The starting design was a 94-residue minibinder set against a helical stretch of mitogen-activated protein kinase kinase kinase kinase 4-like from Ovalentaria. All structures and binding effects described here were computed, not measured.

Target: MDEDERTEYLRKKEEEEEEARRAAEERRLQQELISRQMALLQQQLAFKRGLLLEAGGLQKTQSVSRPWIYSYFTLLELLELKS

Starting design: SLEEEARAKLELAFPGDPETAKAFMKAFKSNDVEGFLKLMEEAISKLPMPKIKKEAGKMFKINAKDLRRYAKAGSKKVVKKKMVFMIAQYVMFQ

Computed backbone of the complex, before any changes:
Amino acid sequence: MDEDERTEYLRKKEEEEEEARRAAEERRLQQELISRQMALLQQQLAFKRGLLLEAGGLQKTQSVSRPWIYSYFTLLELLELKS
Amino acid sequence: SLEEEARAKLELAFPGDPETAKAFMKAFKSNDVEGFLKLMEEAISKLPMPKIKKEAGKMFKINAKDLRRYAKAGSKKVVKKKMVFMIAQYVMFQ
């Protein structure tokens, strides 16, 4: 292996290693995104439940808690996070 | 596609206001993070119920920090996914 072939081999290896690092970071970011969005959805749904309970100071709306869970599934569908 | 998702959700977010939806779509397509955040902040300021406006503002600060961080990391796809998420949350606050 002459000097030029070795130099080119090392350059290509460096490029491959950098590409692998970028791909790993992209996967990490996508995983974090999914986790963060699930947490934020739960916070939003807890907030809506709190609003319903405050409005349900009329006491008749406790059975309405099921509609908030349907809103959660609707939000997941709107976000298309299932992949 | 993410663009189709954004367009569909913007129609839900701003029914009868095609100019606002158009401005959001322009920022979405170009990954204009600061333009998108300004548009979203303005939209949140118009929410009628004080408790909803306050909570939407809290979540906006969290989402904006995330969006800027993802943009700095250079992931255009993650940025667009986060923008779609922010639009969907706005739909739920209405």
């Amino acid at each position: 292996m002459d000097e030029d072939e070795r130099t080119e081999y090392l350059r290509k290896k460096e490029e491959e290693e950098e590409e692998a690092r970028r791909a790993a970071e992209e996967r990490r970011l996508q995983q974090e995104l999914i986790s963060r969005q699930m947490a934020l959805l739960q916070q939003q749904l807890a907030f809506k439940r709190g609003l319903l309970l405050e409005a349900g100071g009329l006491q008749k709306t406790q059975s309405v808690s099921r509609p908030w869970i349907y809103s959660y599934f609707t939000l997941l569908e709107l976000l298309e996070l299932k992949s | 596609s993410l663009e189709e998702e954004a367009r569909a959700k913007l129609e839900l977010a701003f029914p009868g206001d095609p100019e606002t939806a158009k401005a959001f779509m322009k920022a979405f397509k170009s990954n204009d993070v600061e333009g998108f955040l300004k548009l979203m902040e303005e939209a949140i300021s118009k929410l009628p119920m004080p408790k909803i406006k306050k909570e939407a503002g809290k979540m906006f600060k969290i989402n904006a920090k995330d969006l800027r961080r993802y943009a700095k990391a250079g992931s255009k796809k993650v940025v667009k996914k986060k923008m779609v998420f922010m639009i969907a949350q706005y739909v739920m606050f209405q």

Binder helices 4 and 5 made most of the interface, covering the target's L29, L33, L40, F47 and L51 and forming salt bridges to its E32, R36 and E54. Helix 1 touched target L78 and E80. Each trial altered the template, meaning the best design so far.

## Trial 1: S75D

The binder's loop residue S75 hydrogen-bonded to target E26. With aspartate there, the modelled interaction got weaker. The bond gave way to two neighbouring negative charges, which probably repelled each other.

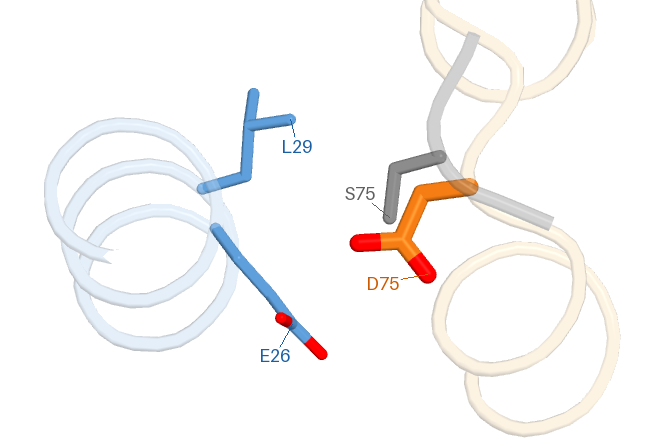
S75D near target E26 and L29, with the old side chain gray, the new one orange and target residues blue. In every panel, a dashed line is a polar contact in that particular model; the text goes by what most predictions agree on, which may be fewer bonds.

## Trial 2: K9Q

On helix 1, K9 lay against target L78 and hydrogen-bonded to its backbone. Glutamine was predicted to be advantageous and entered the template. Q9 bonded to target S71 and T74 instead, suggesting that its neutral amide suited these hydroxyls in a shifted pose.

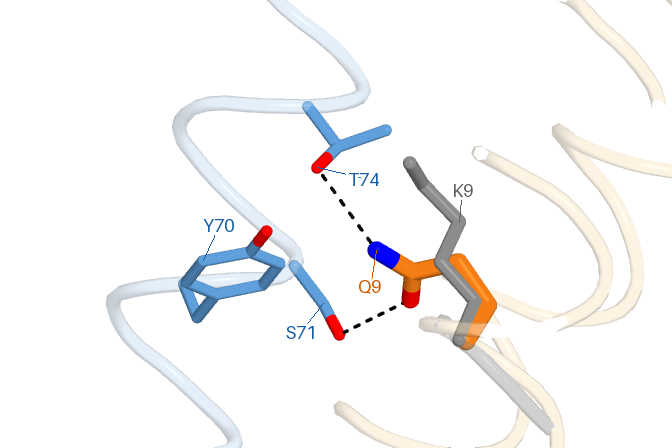
K9Q near target S71 and T74, with the old binder laid onto the new pose.

## Trial 3: I52L and A88F

I52 on helix 4 touched target F47 and L51, while A88 on helix 5 met target L75. The pair was computed to be unfavorable. L52 kept only F47, F88 spread across target S71, Y72 and L75, and binder E5 lost a bond to target T74. Either poorer packing or crowding could have been responsible.

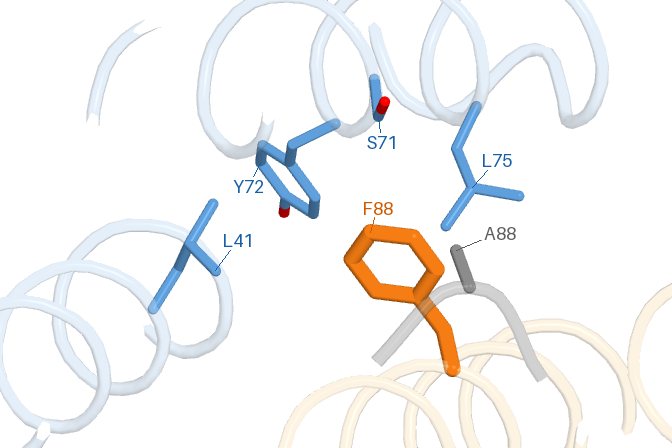
A88F among target S71, Y72 and L75.

## Trial 4: Q9E

Q9, hydrogen-bonded to target S71 and T74, became the similarly shaped glutamate. This was expected to reduce affinity. Both bonds survived, but binder E5 and M92 lost theirs to target T74 and W68, respectively. The added charge may have unsettled the surrounding interface.

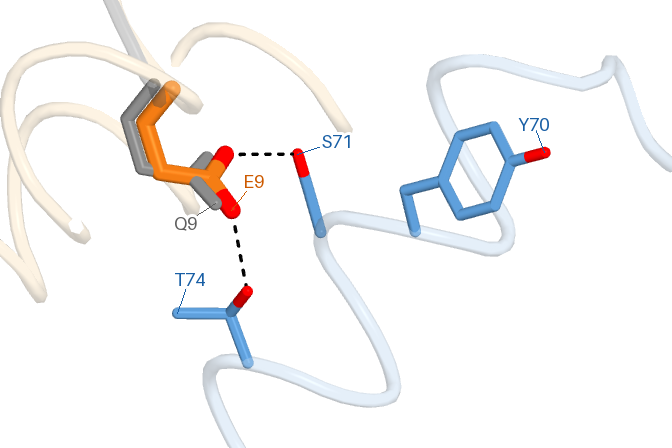
Q9E beside target Y70, S71 and T74.

## Trial 5: E5K and E55Y

E5 on helix 1 bonded to target T74 close to the acidic E77; E55 on helix 4 bonded to target Q43 and touched F47. The modelled interaction got stronger, and both changes were kept. K5 formed a salt bridge with target E77 and touched L78, while Y55 lay against F47 and bonded to Q43's backbone. Turning repulsion into attraction plausibly helped, though neither change was tested alone.

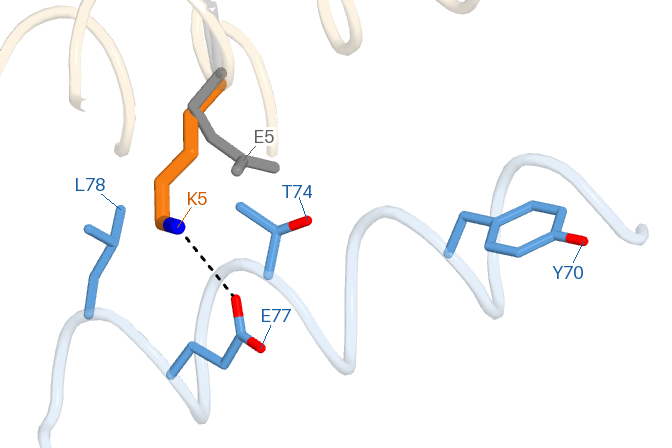
E5K with target T74, E77 and L78.

## Trial 6: K77Y and Q89W

On helix 5, K77 grazed target E26 and Q30, and Q89 hydrogen-bonded to target Q44 through both side chain and backbone. The variant was expected to be a weaker binder. Y77 settled against Q30, and W89 kept only the side-chain bond, perhaps because its bulky ring displaced the backbone.

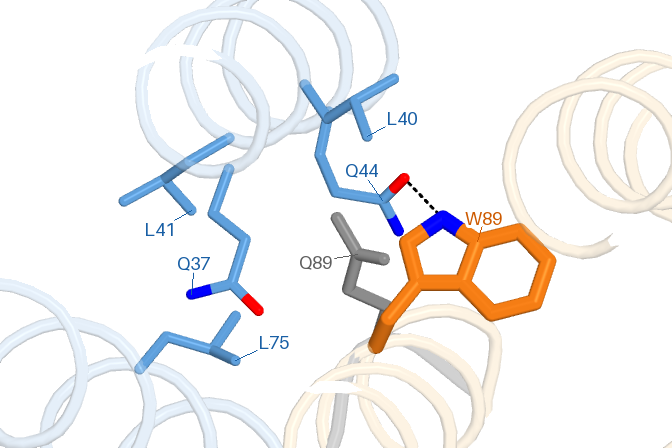
Q89W near target Q37, Q44 and L75.

## Trial 7: R69Q

R69 on helix 4 paired with target E32 but also approached the positive R36. Glutamine was predicted to be tolerated, without gain, so the template stood. Q69 made no lasting contact; losing an attraction and a repulsion together may have balanced out.

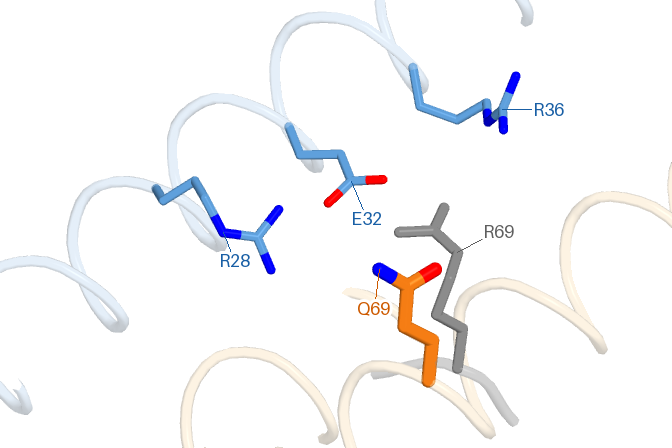
R69Q with target E32 and R36.

## Trial 8: F93V

Near the end of helix 5, F93 rested on target Q44 and F47. Valine left predicted affinity about the same and was not adopted. It only brushed those residues, so the ring's packing seemed dispensable.

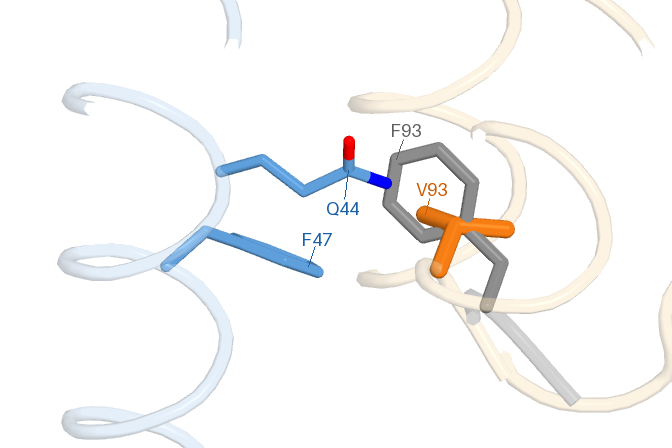
F93V beside target Q44 and F47.

## Trial 9: F85H and V91M

On helix 5, F85 contacted target Q37 and L75, and V91 contacted target P67 and S71. The changes were computed to be neutral and were set aside. M91 kept the same partners and H85 added target L78 and L79, possibly offset by binder Q89 loosening from target Q44.

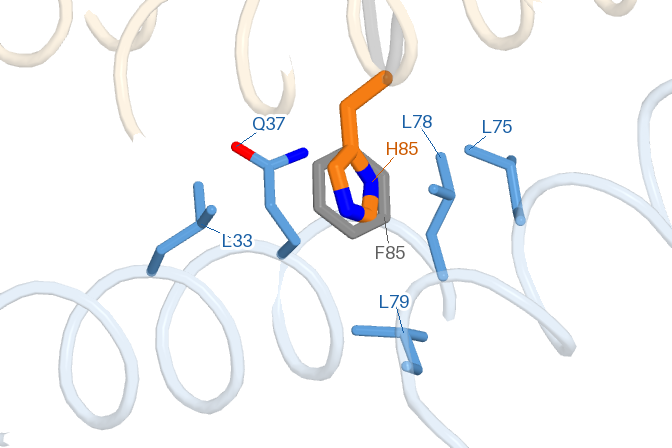
F85H among target Q37, L75, L78 and L79.

## Trial 10: K5Q and Y55E

K5 held the salt bridge to target E77 and touched L78, while Y55 met target Q43 and F47. Replacing both was predicted to be damaging. Q5 made only a hydrogen bond to E77, whereas E55 still engaged both partners, making the lost charge pair a plausible but unproven cause.

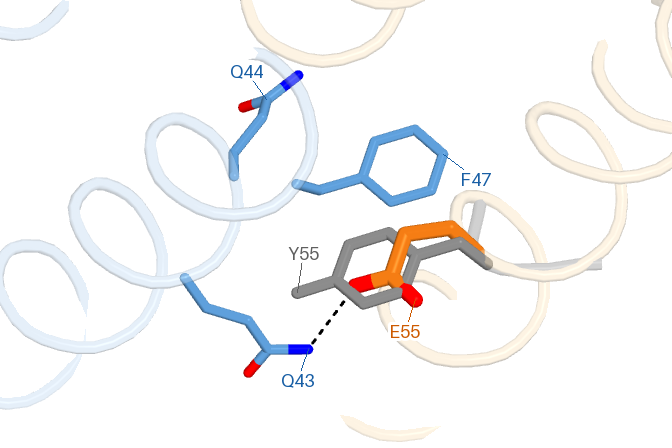
Y55E near target Q43 and F47.

## Trial 11: K51R and Q89R

K51 on helix 4 touched target L51 and paired with E54; Q89 bonded twice to target Q44. The modelled interaction held steady, and the template stayed. R51 retained just the salt bridge. R89 kept both bonds and added others to target Q37 and the L40 backbone, gains perhaps cancelled by lost packing elsewhere.

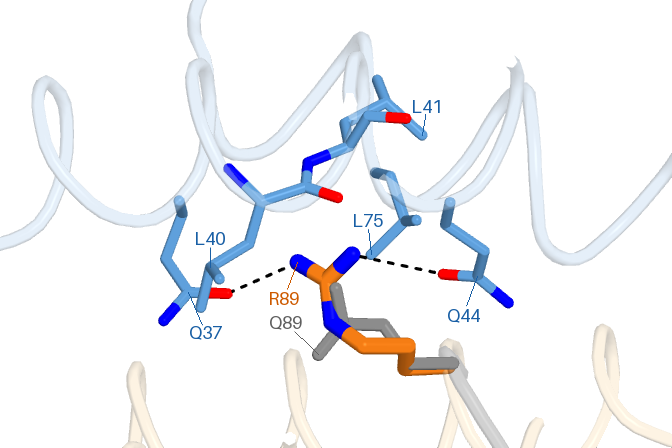
Q89R among target Q37, L40 and Q44.

## Trial 12: Q9L and A88M

Q9 bonded to target S71 and T74, and A88 sat against target L75. Together the changes were expected to reduce affinity sharply. L9 scarcely reached T74, M88 stayed on L75, and binder L12 came off target P67. Leucine's inability to bond with the hydroxyls probably mattered, though bulk at position 88 may have contributed.

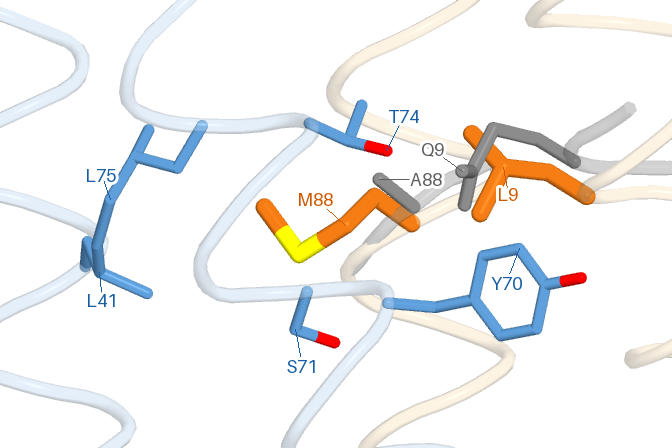
Q9L and A88M with target S71, T74 and L75.

## Trial 13: Y55T and Q89N

Y55 touched target F47 and bonded to the Q43 backbone, while Q89 engaged target Q44. The smaller residues were predicted to be tolerated but were not carried forward. T55 still touched F47 and N89 preserved both bonds to Q44, which apparently sufficed.

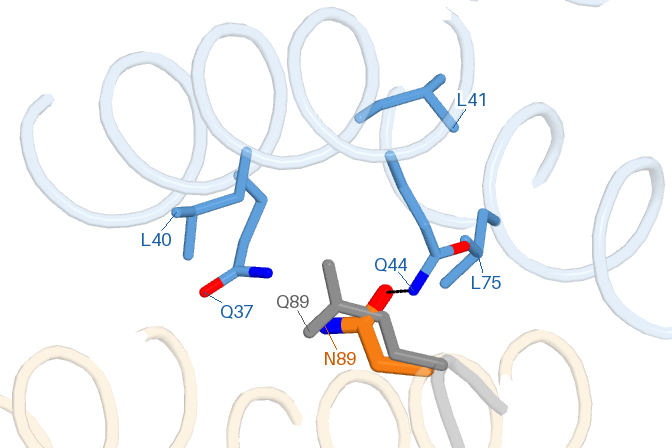
Q89N near target L40, L41 and Q44.

## Trial 14: I52A and Q89L

I52 nestled against target F47 and L51, and Q89 made its two bonds to target Q44. This variant was expected to be a far weaker binder. A52 hardly reached F47, and L89 touched target Q44 and L75 without hydrogen bonds. Lost hydrophobic packing, lost polar pairing or both could explain the drop.

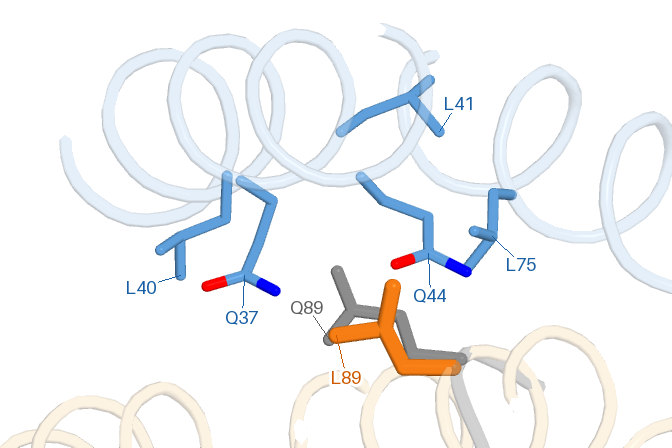
Q89L beside target Q44 and L75.

## Trial 15: A8K and F85M

A8 on helix 1 had no stable target contact, and F85 touched target Q37 and L75. The pair was expected to enhance affinity and joined the template. K8 reached target Y70, while M85 added target L33, L78 and L79 to the old partners. Flexible methionine may have fitted these leucines better, but its share could not be separated from the lysine's.

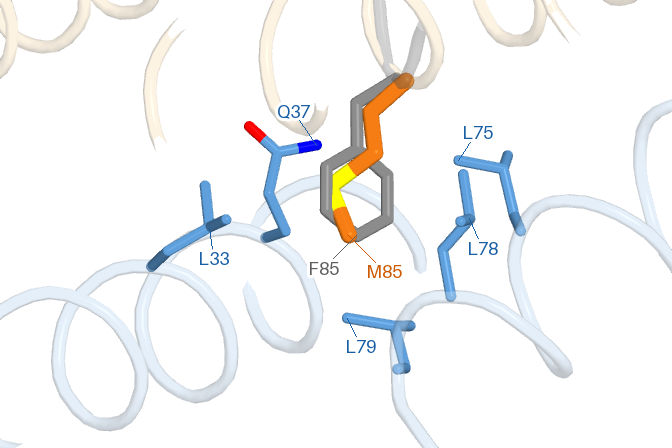
F85M among target L33, Q37, L75, L78 and L79.

## Trial 16: N63Y and V91Y

N63 on helix 4 skimmed target Q37 and L40, and V91 rested on target P67 and S71. The two tyrosines were computed to be highly unfavorable. Y63 pressed against Q37 and L40, Y91 traded S71 for target W68, and binder L12 and A88 lost P67 and S71, respectively. The larger rings may have pried neighbouring surfaces apart.

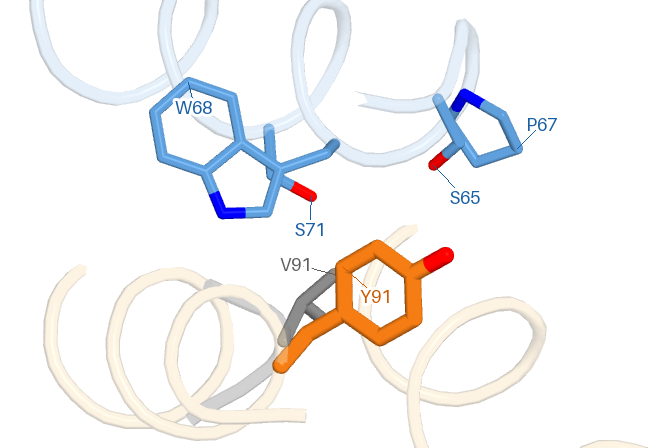
V91Y near target P67, W68 and S71.

## The resulting design

The best design came from trial 15 and carried E5K, A8K, K9Q, E55Y and F85M. It was expected to be a far stronger binder than the start, and its interface was predicted with confidence.

Final design: SLEEKARKQLELAFPGDPETAKAFMKAFKSNDVEGFLKLMEEAISKLPMPKIKKYAGKMFKINAKDLRRYAKAGSKKVVKKKMVMMIAQYVMFQ

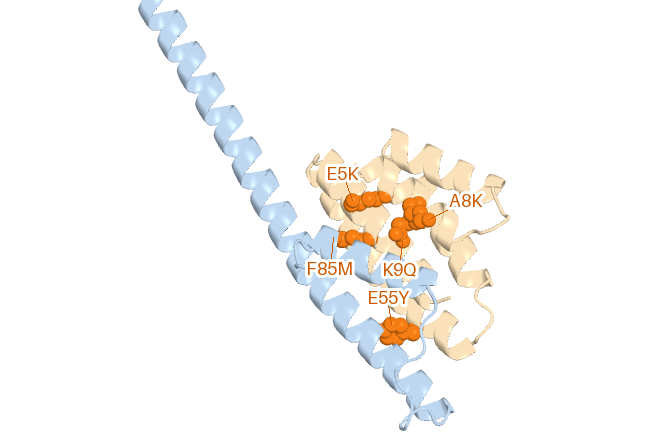
The final complex, with the target pale blue, the binder pale orange and side chains differing from the start as orange spheres.

The predictions favored a largely hydrophobic core: binder I52 on target F47 and L51, binder I62 on target L40, binder Y70 and V78 on target L29 and L33, and binder M85 among the target's leucines. Around it, they favored a neutral amide at position 9 for target S71 and T74, a positive charge at 5 for target E77, and a polar residue at 89 that preserved the backbone bond to target Q44. Lysine at 8 may also have helped by reaching target Y70. Binder positions 51, 55, 69 and 93 appeared more forgiving.

Acidic residues at binder positions 9 and 75 were each predicted to be damaging. Paired changes, which left individual blame uncertain, also argued against leucine at 9 or 89, replacing I52, enlarging A88, and placing large aromatics at 63, 89 or 91.